The starting design is a 63-residue minibinder that lays one helix and part of a three-stranded sheet against a bacterial 3-hydroxyacyl-ACP dehydratase.

Target sequence: MRLTNGLFIIESIQDTEGGFEAVLRTNPEHPIYKAHFPGSPITPGVCIIQAAGELLEKILNRKLYLKTVKNVKFLSVIIPEEGKKIRYSFSNIAEDENGVKTQVVVSDDSTVYAKISLIFSNERL

Starting binder: DIIKELKKLFEYYSKIIEKSEKNHVKSKKEKRKDSKGREYYVKIFYVKIGGKPIYFLFFLKIR

Predicted complex (target, then binder):
């Protein structure tokens, strides 16, 4: 299930000095929120991770396969709201013959939602 | 349909997260009721931050 332009709507992706920054709009109307949770919509942590991978594939224009979650901290819940924006900040992107490593911070102006270190393979695992 | 797809995502990523070098994700079972009052169980994944649980829930129906 693809989450970008569904669960999160991509508004922009920009180069930064240390990497890339994607701005996404939350979608409170997404069907996931009927199941997670009825009457209390909360973005699933696994969806936060998958969206990072989908964004990185778009940024690098290549297929990537998640190999390792080296580190993950979920620091605050992402509650979807009309007009709410979040940022995925990619830094320390390191590529080699086997794949890609990156650090990801998910935040807005007031809150850090998650900090994730990911390792992707160029080849299906 | 959407519940099935969410279960697939959960099964995939939770295995990878559980193997991570550093993670603080915990789990528990909780009882819930559907719209017809039927009882079921979900497996809830959460983290504790300053002693407060913050929930990153998966909806897993256990019969």
């Amino acid at each position: 299930m693809r989450l970008t332009n569904g669960l999160f709507i991509i508004e922009s992706i920009q180069d930064t000095e240390g990497g890339f920054e994607a701005v996404l709009r939350t979608n409170p109307e997404h069907p996931i929120y009927k199941a997670h949770f009825p009457g209390s919509p909360i973005t699933p942590g696994v969806c936060i991770i998958q969206a990072a991978g989908e964004l990185l594939e778009k940024i690098l224009n290549r297929k990537l396969y998640l190999k390792t979650v080296k580190n993950v901290k979920f620091l605050s819940v992402i509650i979807p709201e009309e007009g709410k924006k979040i940022r995925y900040s990619f830094s320390n992107i390191a590529e080699d013959e086997n794949g890609v490593k990156t650090q990801v911070v998910v935040s807005d102006d007031s809150t850090v939602y998650a900090k994730i270190s990911l390792i992707f393979s160029n080849e299906r695992l | 349909d959407i519940i099935k797809e969410l279960k697939k995502l959960f099964e995939y990523y939770s295995k990878i997260i559980e193997k991570s070098e550093k993670n603080h994700v915990k789990s528990k079972k909780e009882k819930r009721k559907d719209s017809k009052g039927r009882e079921y169980y979900v497996k809830i994944f959460y983290v504790k931050i300053g002693g407060k649980p913050i929930y990153f829930l998966f909806f897993l129906k256990i019969r």

The binder's helix runs from the target's Met1 and Ile32, past Val46 and Gln50, to the strand around Val69. The following loop lies along target residues 70 to 74, and the sheet reaches target His36, Phe37 and Phe74. All structures and binding outcomes here are computed estimates, with no measurement behind them. Each round alters the binder and is compared with the parent sequence, the best design so far.

Round 1 makes I2V/E21K. Ile2 rests against target Met1, Pro31 and Ile32, and Glu21 against Lys70. Predicted stability is essentially unchanged, so the parent sequence stays. The shorter valine keeps only Pro31 and Lys21 has no steady partner, suggesting that the lost contacts contribute little.

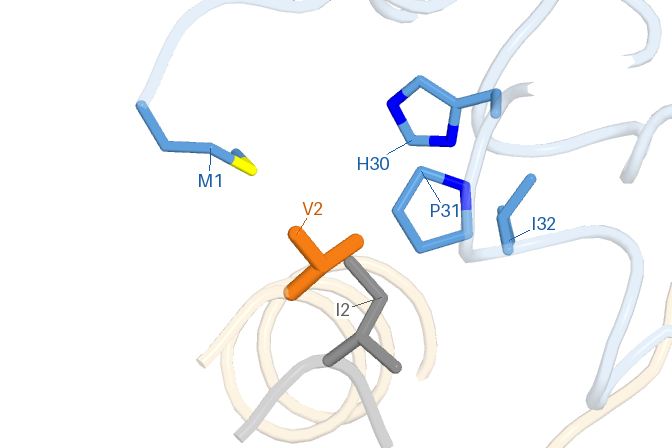
I2V near target Met1, His30, Pro31 and Ile32, with the old side chain gray, the new one orange and target residues blue. Only one of the repeated predictions is pictured each time, with dashes for its possible hydrogen bonds; some don't hold up in repeat predictions, and the text doesn't count them.

Round 2 tries H24L/Y55E. His24 touches target Lys73 and hydrogen-bonds to the Phe74 backbone, while Tyr55 grazes Ile42 and Val77. The prediction is neutral, and neither change is kept. Both new residues lack steady contacts, but the binder shifts and its Leu6 reaches target His36 and Pro44, perhaps compensating.

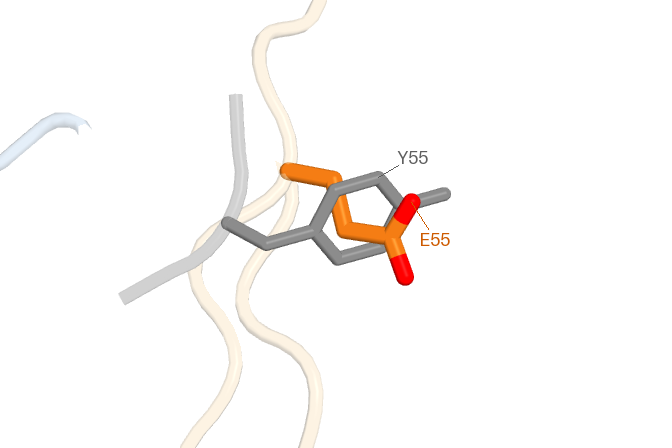
Y55E, with no target residue close enough to draw.

Round 3 brings E5K/R32L. Glu5 lies against target Met1, and Arg32 has no steady partner. The complex is predicted to be about as stable as before, and the pair is set aside. Lys5 still meets Met1 despite the reversed charge. Leu32 finds target Val77, but the binder moves and gives up contacts elsewhere.

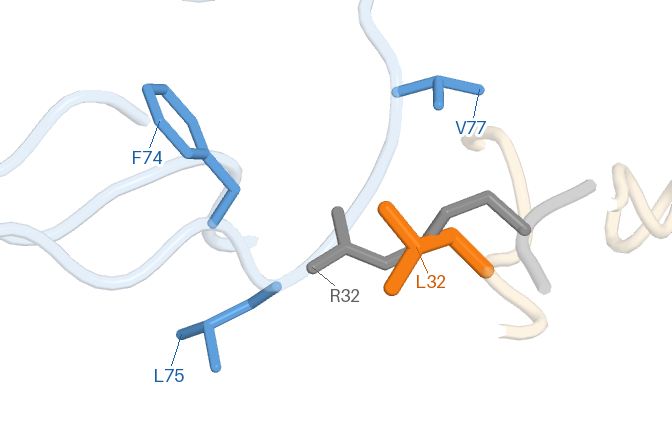
R32L beside target Phe74, Leu75 and Val77.

Round 4 combines I2V/Y13N. Ile2 sits by target Met1, Pro31 and Ile32; Tyr13 contacts Val46, Ile49, Gln50 and Leu66 and hydrogen-bonds to Gln50. The pair is predicted to destabilize the complex and is dropped. No reliable binding arrangement emerges. Since I2V was tolerated in round 1, the likelier cause is the small, polar asparagine, which cannot cover this largely hydrophobic patch.

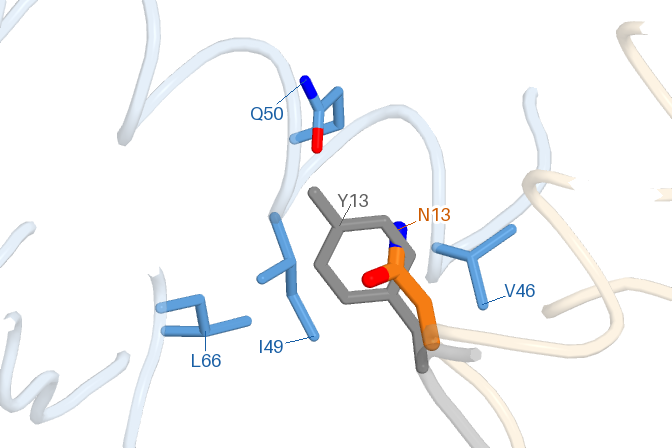
Y13N with target Val46, Ile49, Gln50 and Leu66.

Round 5 tests S20N/K22E. Ser20 brushes target Val69 and Lys70, while Lys22 touches Asn71 and makes backbone hydrogen bonds with Lys70 and Val72. Predicted stability holds level, and the parent sequence remains. Neither new residue engages steadily, and the loop loses its hold on target Phe74. In the shifted complex, binder Ile16 and Ile17 meet target Val69, which may offset the loss.

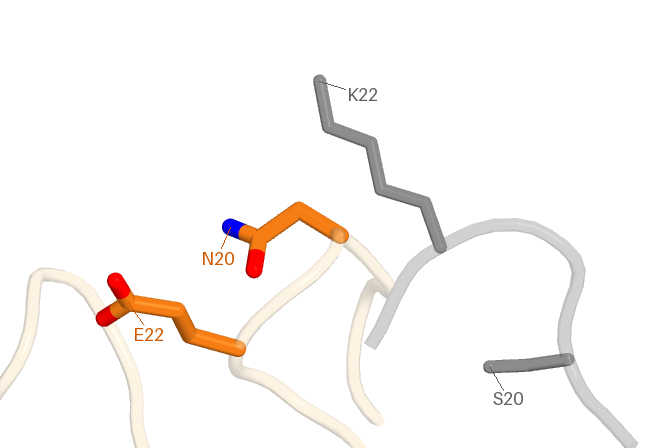
K22E and S20N, with no target residue near enough to show.

Round 6 pairs S20N/L57F. Ser20 again starts at the edge of target Val69 and Lys70, and Leu57 lies against His36 and Phe37. No real difference is predicted, so neither is retained. Asn20 hydrogen-bonds to the Val69 and Lys70 backbone, and Phe57 keeps both neighbours while adding a backbone bond to His36. Lost loop contacts with target Phe74 may cancel these gains.

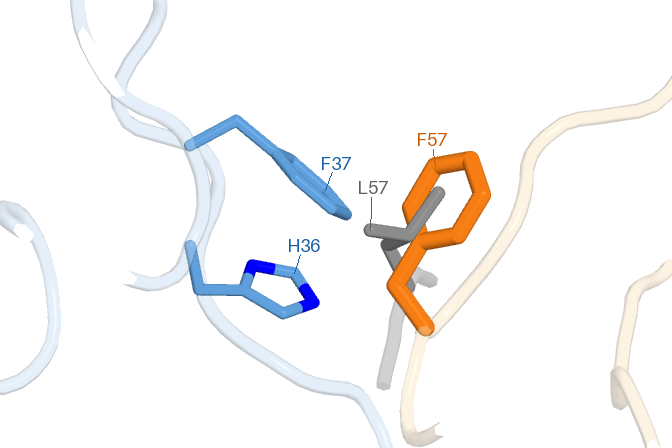
L57F beside target His36 and Phe37.

Round 7 introduces I54Q/F58M. Ile54 contacts target Val77, and Phe58 contacts Val46. Together they are predicted to stabilize the complex, and this becomes the parent sequence. Gln54 only skims target Lys73 and Phe74, and Met58 skims His36, which hardly explains the gain. Repositioning may matter more: binder Leu6 reaches target Pro44, Ile17 reaches Val69, and Tyr40 hydrogen-bonds to the Pro38 backbone.

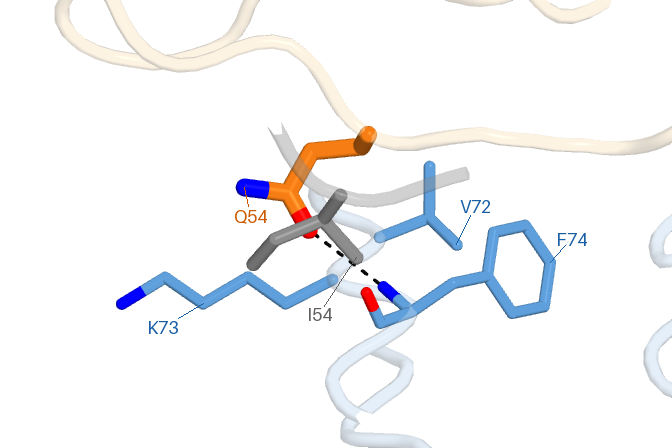
I54Q with target Val72, Lys73 and Phe74.

Round 8 makes Y40E/M58F. Tyr40 rests on target Phe37 and Pro38 and bonds to the latter's backbone, while Met58 lightly meets His36. The prediction is a less stable complex, so both are discarded. Glu40 has no steady contact, although Phe58 gains target Pro44 and Val46 and sits closer to His36. Losing the ring at 40 may outweigh this, but the two effects cannot be separated.

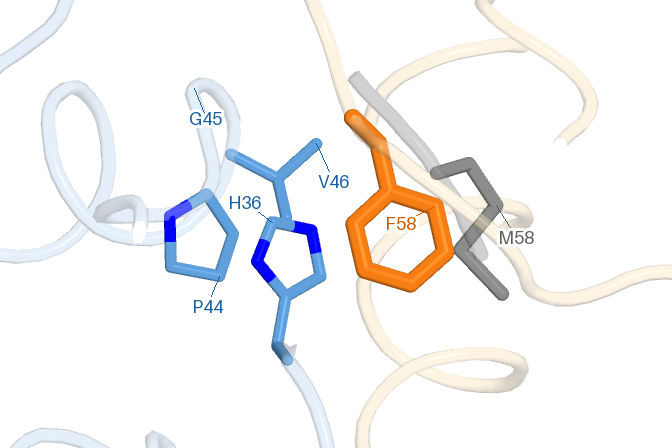
M58F among target His36, Pro44, Gly45 and Val46.

Round 9 tries F10M/Y13S. Phe10 grazes target Val46, and Tyr13 spans Val46, Ile49, Gln50 and Leu66. These changes are predicted to destabilize the complex severely and are rejected. The binder has no dependable placement. Met10 may contribute, but the echo of round 4 suggests that position 13 needs a large hydrophobic surface.

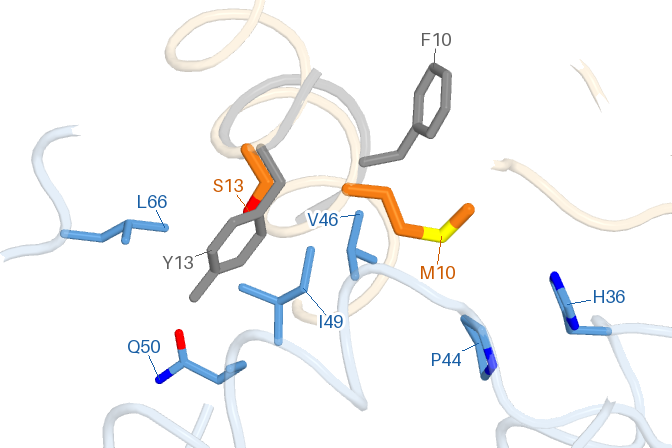
Y13S and F10M with target His36, Pro44, Val46, Ile49, Gln50 and Leu66.

Round 10 brings D34Y/V42Y. Asp34 touches target Pro38, and Val42 touches Phe37. Predicted stability falls, leaving the parent sequence in place. Tyr34 reaches Phe37, but Tyr42 only brushes it, and binder Tyr40 loses target Pro38 as the binder moves. Two added rings may be too much bulk beside this target loop.

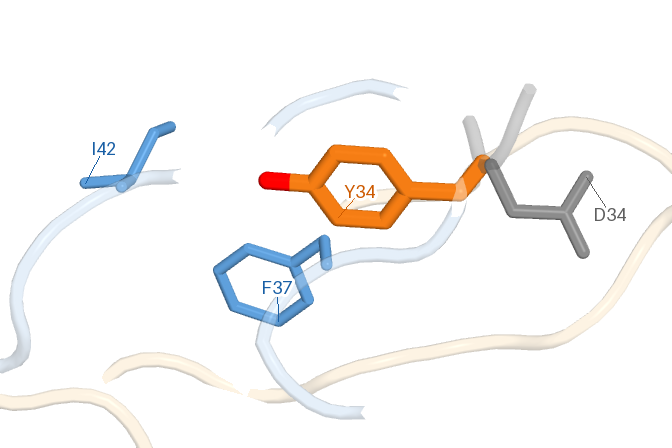
D34Y near target Phe37 and Ile42.

Round 11 tests S20W/V42M. Ser20 now hydrogen-bonds to the backbone of target Val69, and Val42 sits against Phe37. The pair is predicted to destabilize the complex and is not kept. Trp20 reaches target Val72 and Phe74 but gives up the hydrogen bond, and Met42 loses Phe37. As in round 10, replacing the compact valine may loosen the sheet's fit, though the tryptophan could equally be responsible.

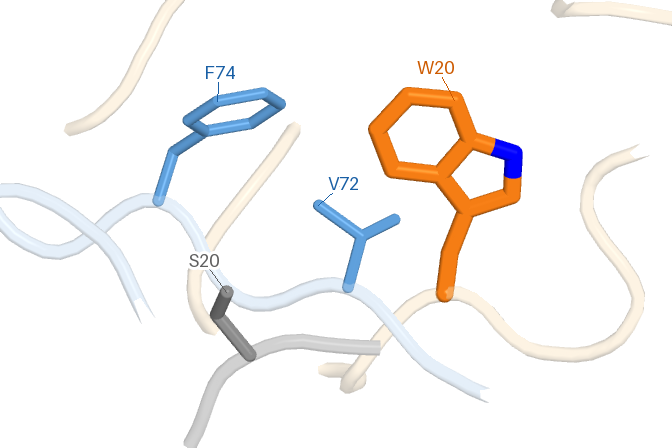
S20W beside target Val72 and Phe74.

Round 12 combines F56L/L57A. Phe56 has only glancing contact with target Gly45 and Phe74, as does Leu57 with Pro44 and Gly45. The changes are predicted to stabilize the complex, and both enter the parent sequence. Leu56 lies against target Val46 and forms backbone hydrogen bonds with Gly45 and Val46, while Ala57 just brushes His36. Binder Gln54 settles onto target Val72 and Phe74, and Met58 onto His36. Smaller side chains probably let this strand approach more closely, even though binder Tyr40 loses target Pro38.

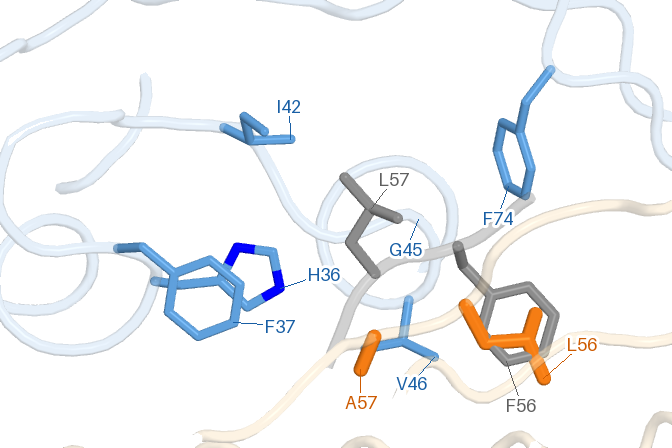
F56L and L57A among target His36, Phe37, Ile42, Gly45, Val46 and Phe74.

Round 13 makes Q54I/L56I. Gln54 contacts target Val72, Lys73 and Phe74 and hydrogen-bonds to the Phe74 backbone; Leu56 bonds to Gly45 and Val46. A large destabilization is predicted, and the pair is dropped. The binder shifts, with Ile54 meeting target Phe74, Ser76 and Val77, and Ile56 meeting Gly45 and Phe74. Both positions lose their hydrogen bonds, and binder Met58 leaves target His36. The added hydrophobic contact seems a poor exchange for this anchoring.

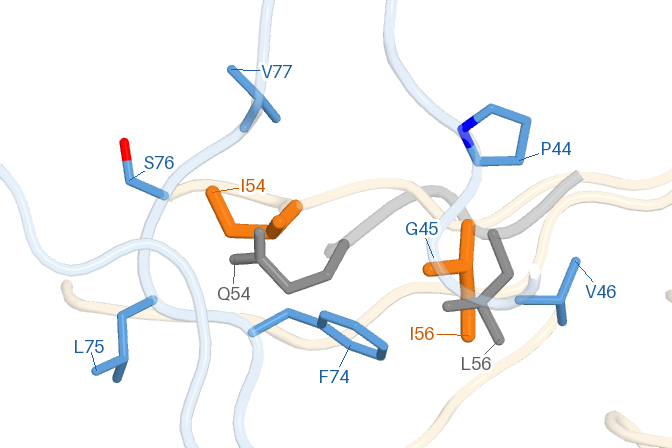
Q54I and L56I with target Pro44, Gly45, Val46, Phe74, Leu75, Ser76 and Val77.

Round 14 tries I16L/Q54V. Ile16 touches target Leu66 and Thr68, and Gln54 holds Val72 through Phe74. Predicted stability drops sharply, so the parent sequence stands. Leu16 keeps only Leu66, Val54 makes no steady contact, and binder Ser20 loses its bond to target Val69. Valine lacks glutamine's reach and amide, a plausible cause, although Leu16 may share the blame.

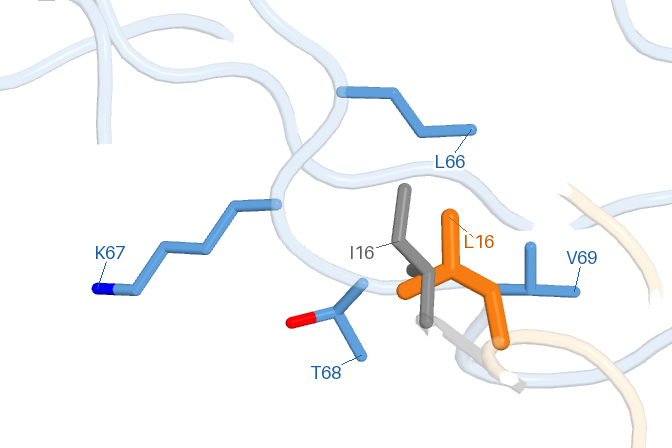
I16L beside target Leu66, Lys67, Thr68 and Val69.

Round 15 pairs Y13F/A57L. Tyr13 occupies its usual patch, hydrogen-bonded to target Gln50, and Ala57 grazes His36. The changes are predicted to destabilize the complex and are set aside. Phe13 preserves the packing without the hydrogen bond. Leu57 meets target Pro44, while binder Gln54 loses its packing against target Phe74. Either the missing hydroxyl or renewed bulk at 57 could account for the decline.

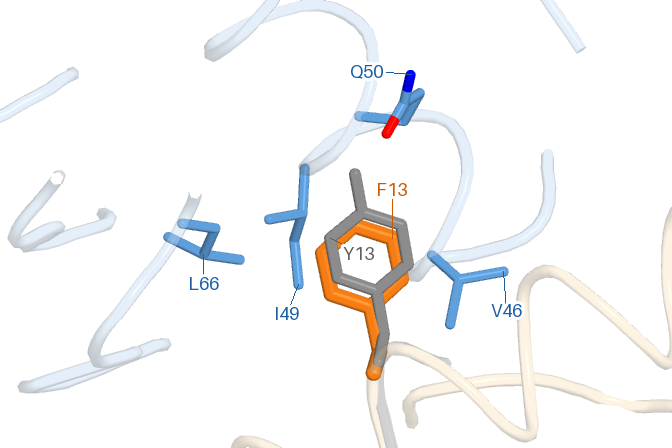
Y13F with target Val46, Ile49, Gln50 and Leu66.

Round 16 tests Q54I/M58F. Gln54 lies along target Val72 through Phe74, while Met58 contacts His36, Phe37 and Ile42 and bonds through its backbone to His36. The complex is predicted to be much less stable, and neither change is kept. No trustworthy arrangement is found. Both residues were accommodated in the starting design, so the strand's newer fit appears to depend on Gln54, Met58 or both.

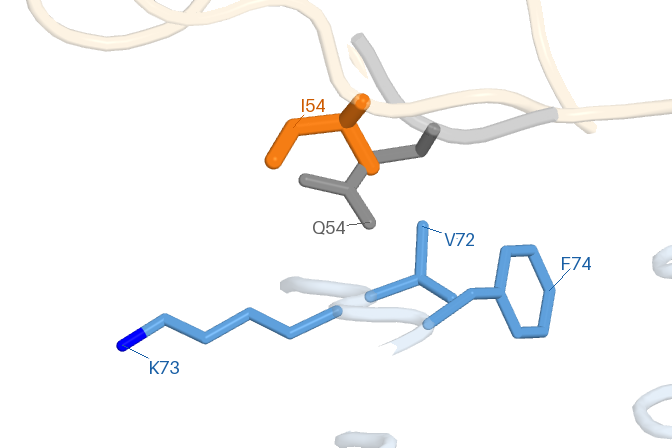
Q54I near target Val72, Lys73 and Phe74.

Round 17 introduces L9I/L60E. Leu9 contacts target Val46, Cys47 and Gln50, and Leu60 skims Phe37. The pair is predicted to stabilize the complex greatly and becomes the parent sequence. Ile9 trades Cys47 for target Leu3, and binder Phe10 closes onto target Val46, while Glu60 remains peripheral. Better helix packing may help, but these small adjustments do not fully explain so large a gain. Binder Tyr13 loses its hydrogen bond to target Gln50, suggesting that bond is dispensable.

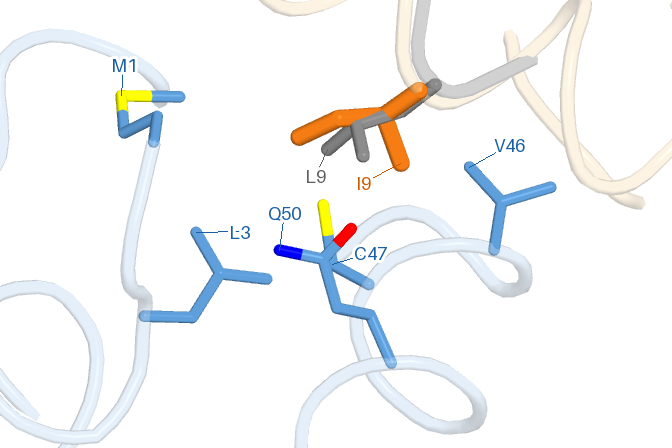
L9I among target Met1, Leu3, Val46, Cys47 and Gln50.

That design is the best overall, carrying L9I/I54Q/F56L/L57A/F58M/L60E. It has a confidently modelled interface and is predicted to form a far more stable complex than the starting design.

Final binder: DIIKELKKIFEYYSKIIEKSEKNHVKSKKEKRKDSKGREYYVKIFYVKIGGKPQYLAMFEKIR

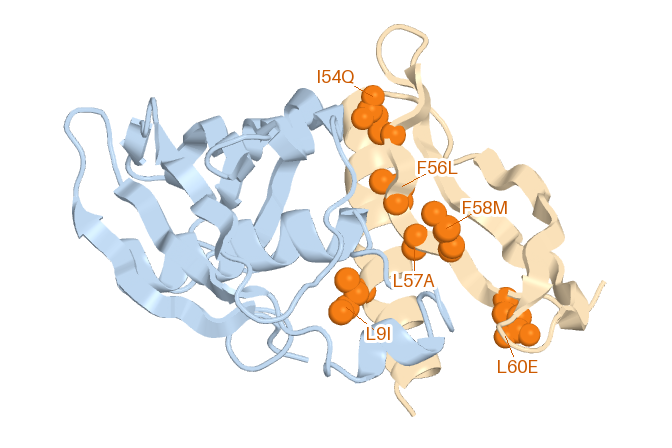
The final complex, with the target pale blue, the binder pale orange and side chains that differ from the start as orange spheres.

The predictions favor a binder that covers the region around target Val46 with hydrophobic side chains and hydrogen-bonds to nearby backbone. On the binder's helix, that means a large aromatic residue at 13, preferably tyrosine, over target Val46, Ile49, Gln50 and Leu66, supported by Ile9 and Phe10. Binder Ile16, Ile17 and Ser20 continue the contact along target Leu66, Thr68 and Val69.

On the binder's sheet, the favored combination is a long, polar Gln54 reaching the backbone of target Phe74, Leu56 close against Gly45 and Val46, a small Ala57, and a flexible Met58 at His36 and Phe37. Binder Tyr40 and a compact Val42 also meet target Phe37. Because changes came in pairs, these individual preferences are inferences.

The predictions argue against small polar residues at binder position 13, branched hydrophobic replacements for Gln54 and larger side chains at 42. The changes tried at binder positions 2, 5, 21, 22 and 24 bring no clear predicted benefit in the starting design.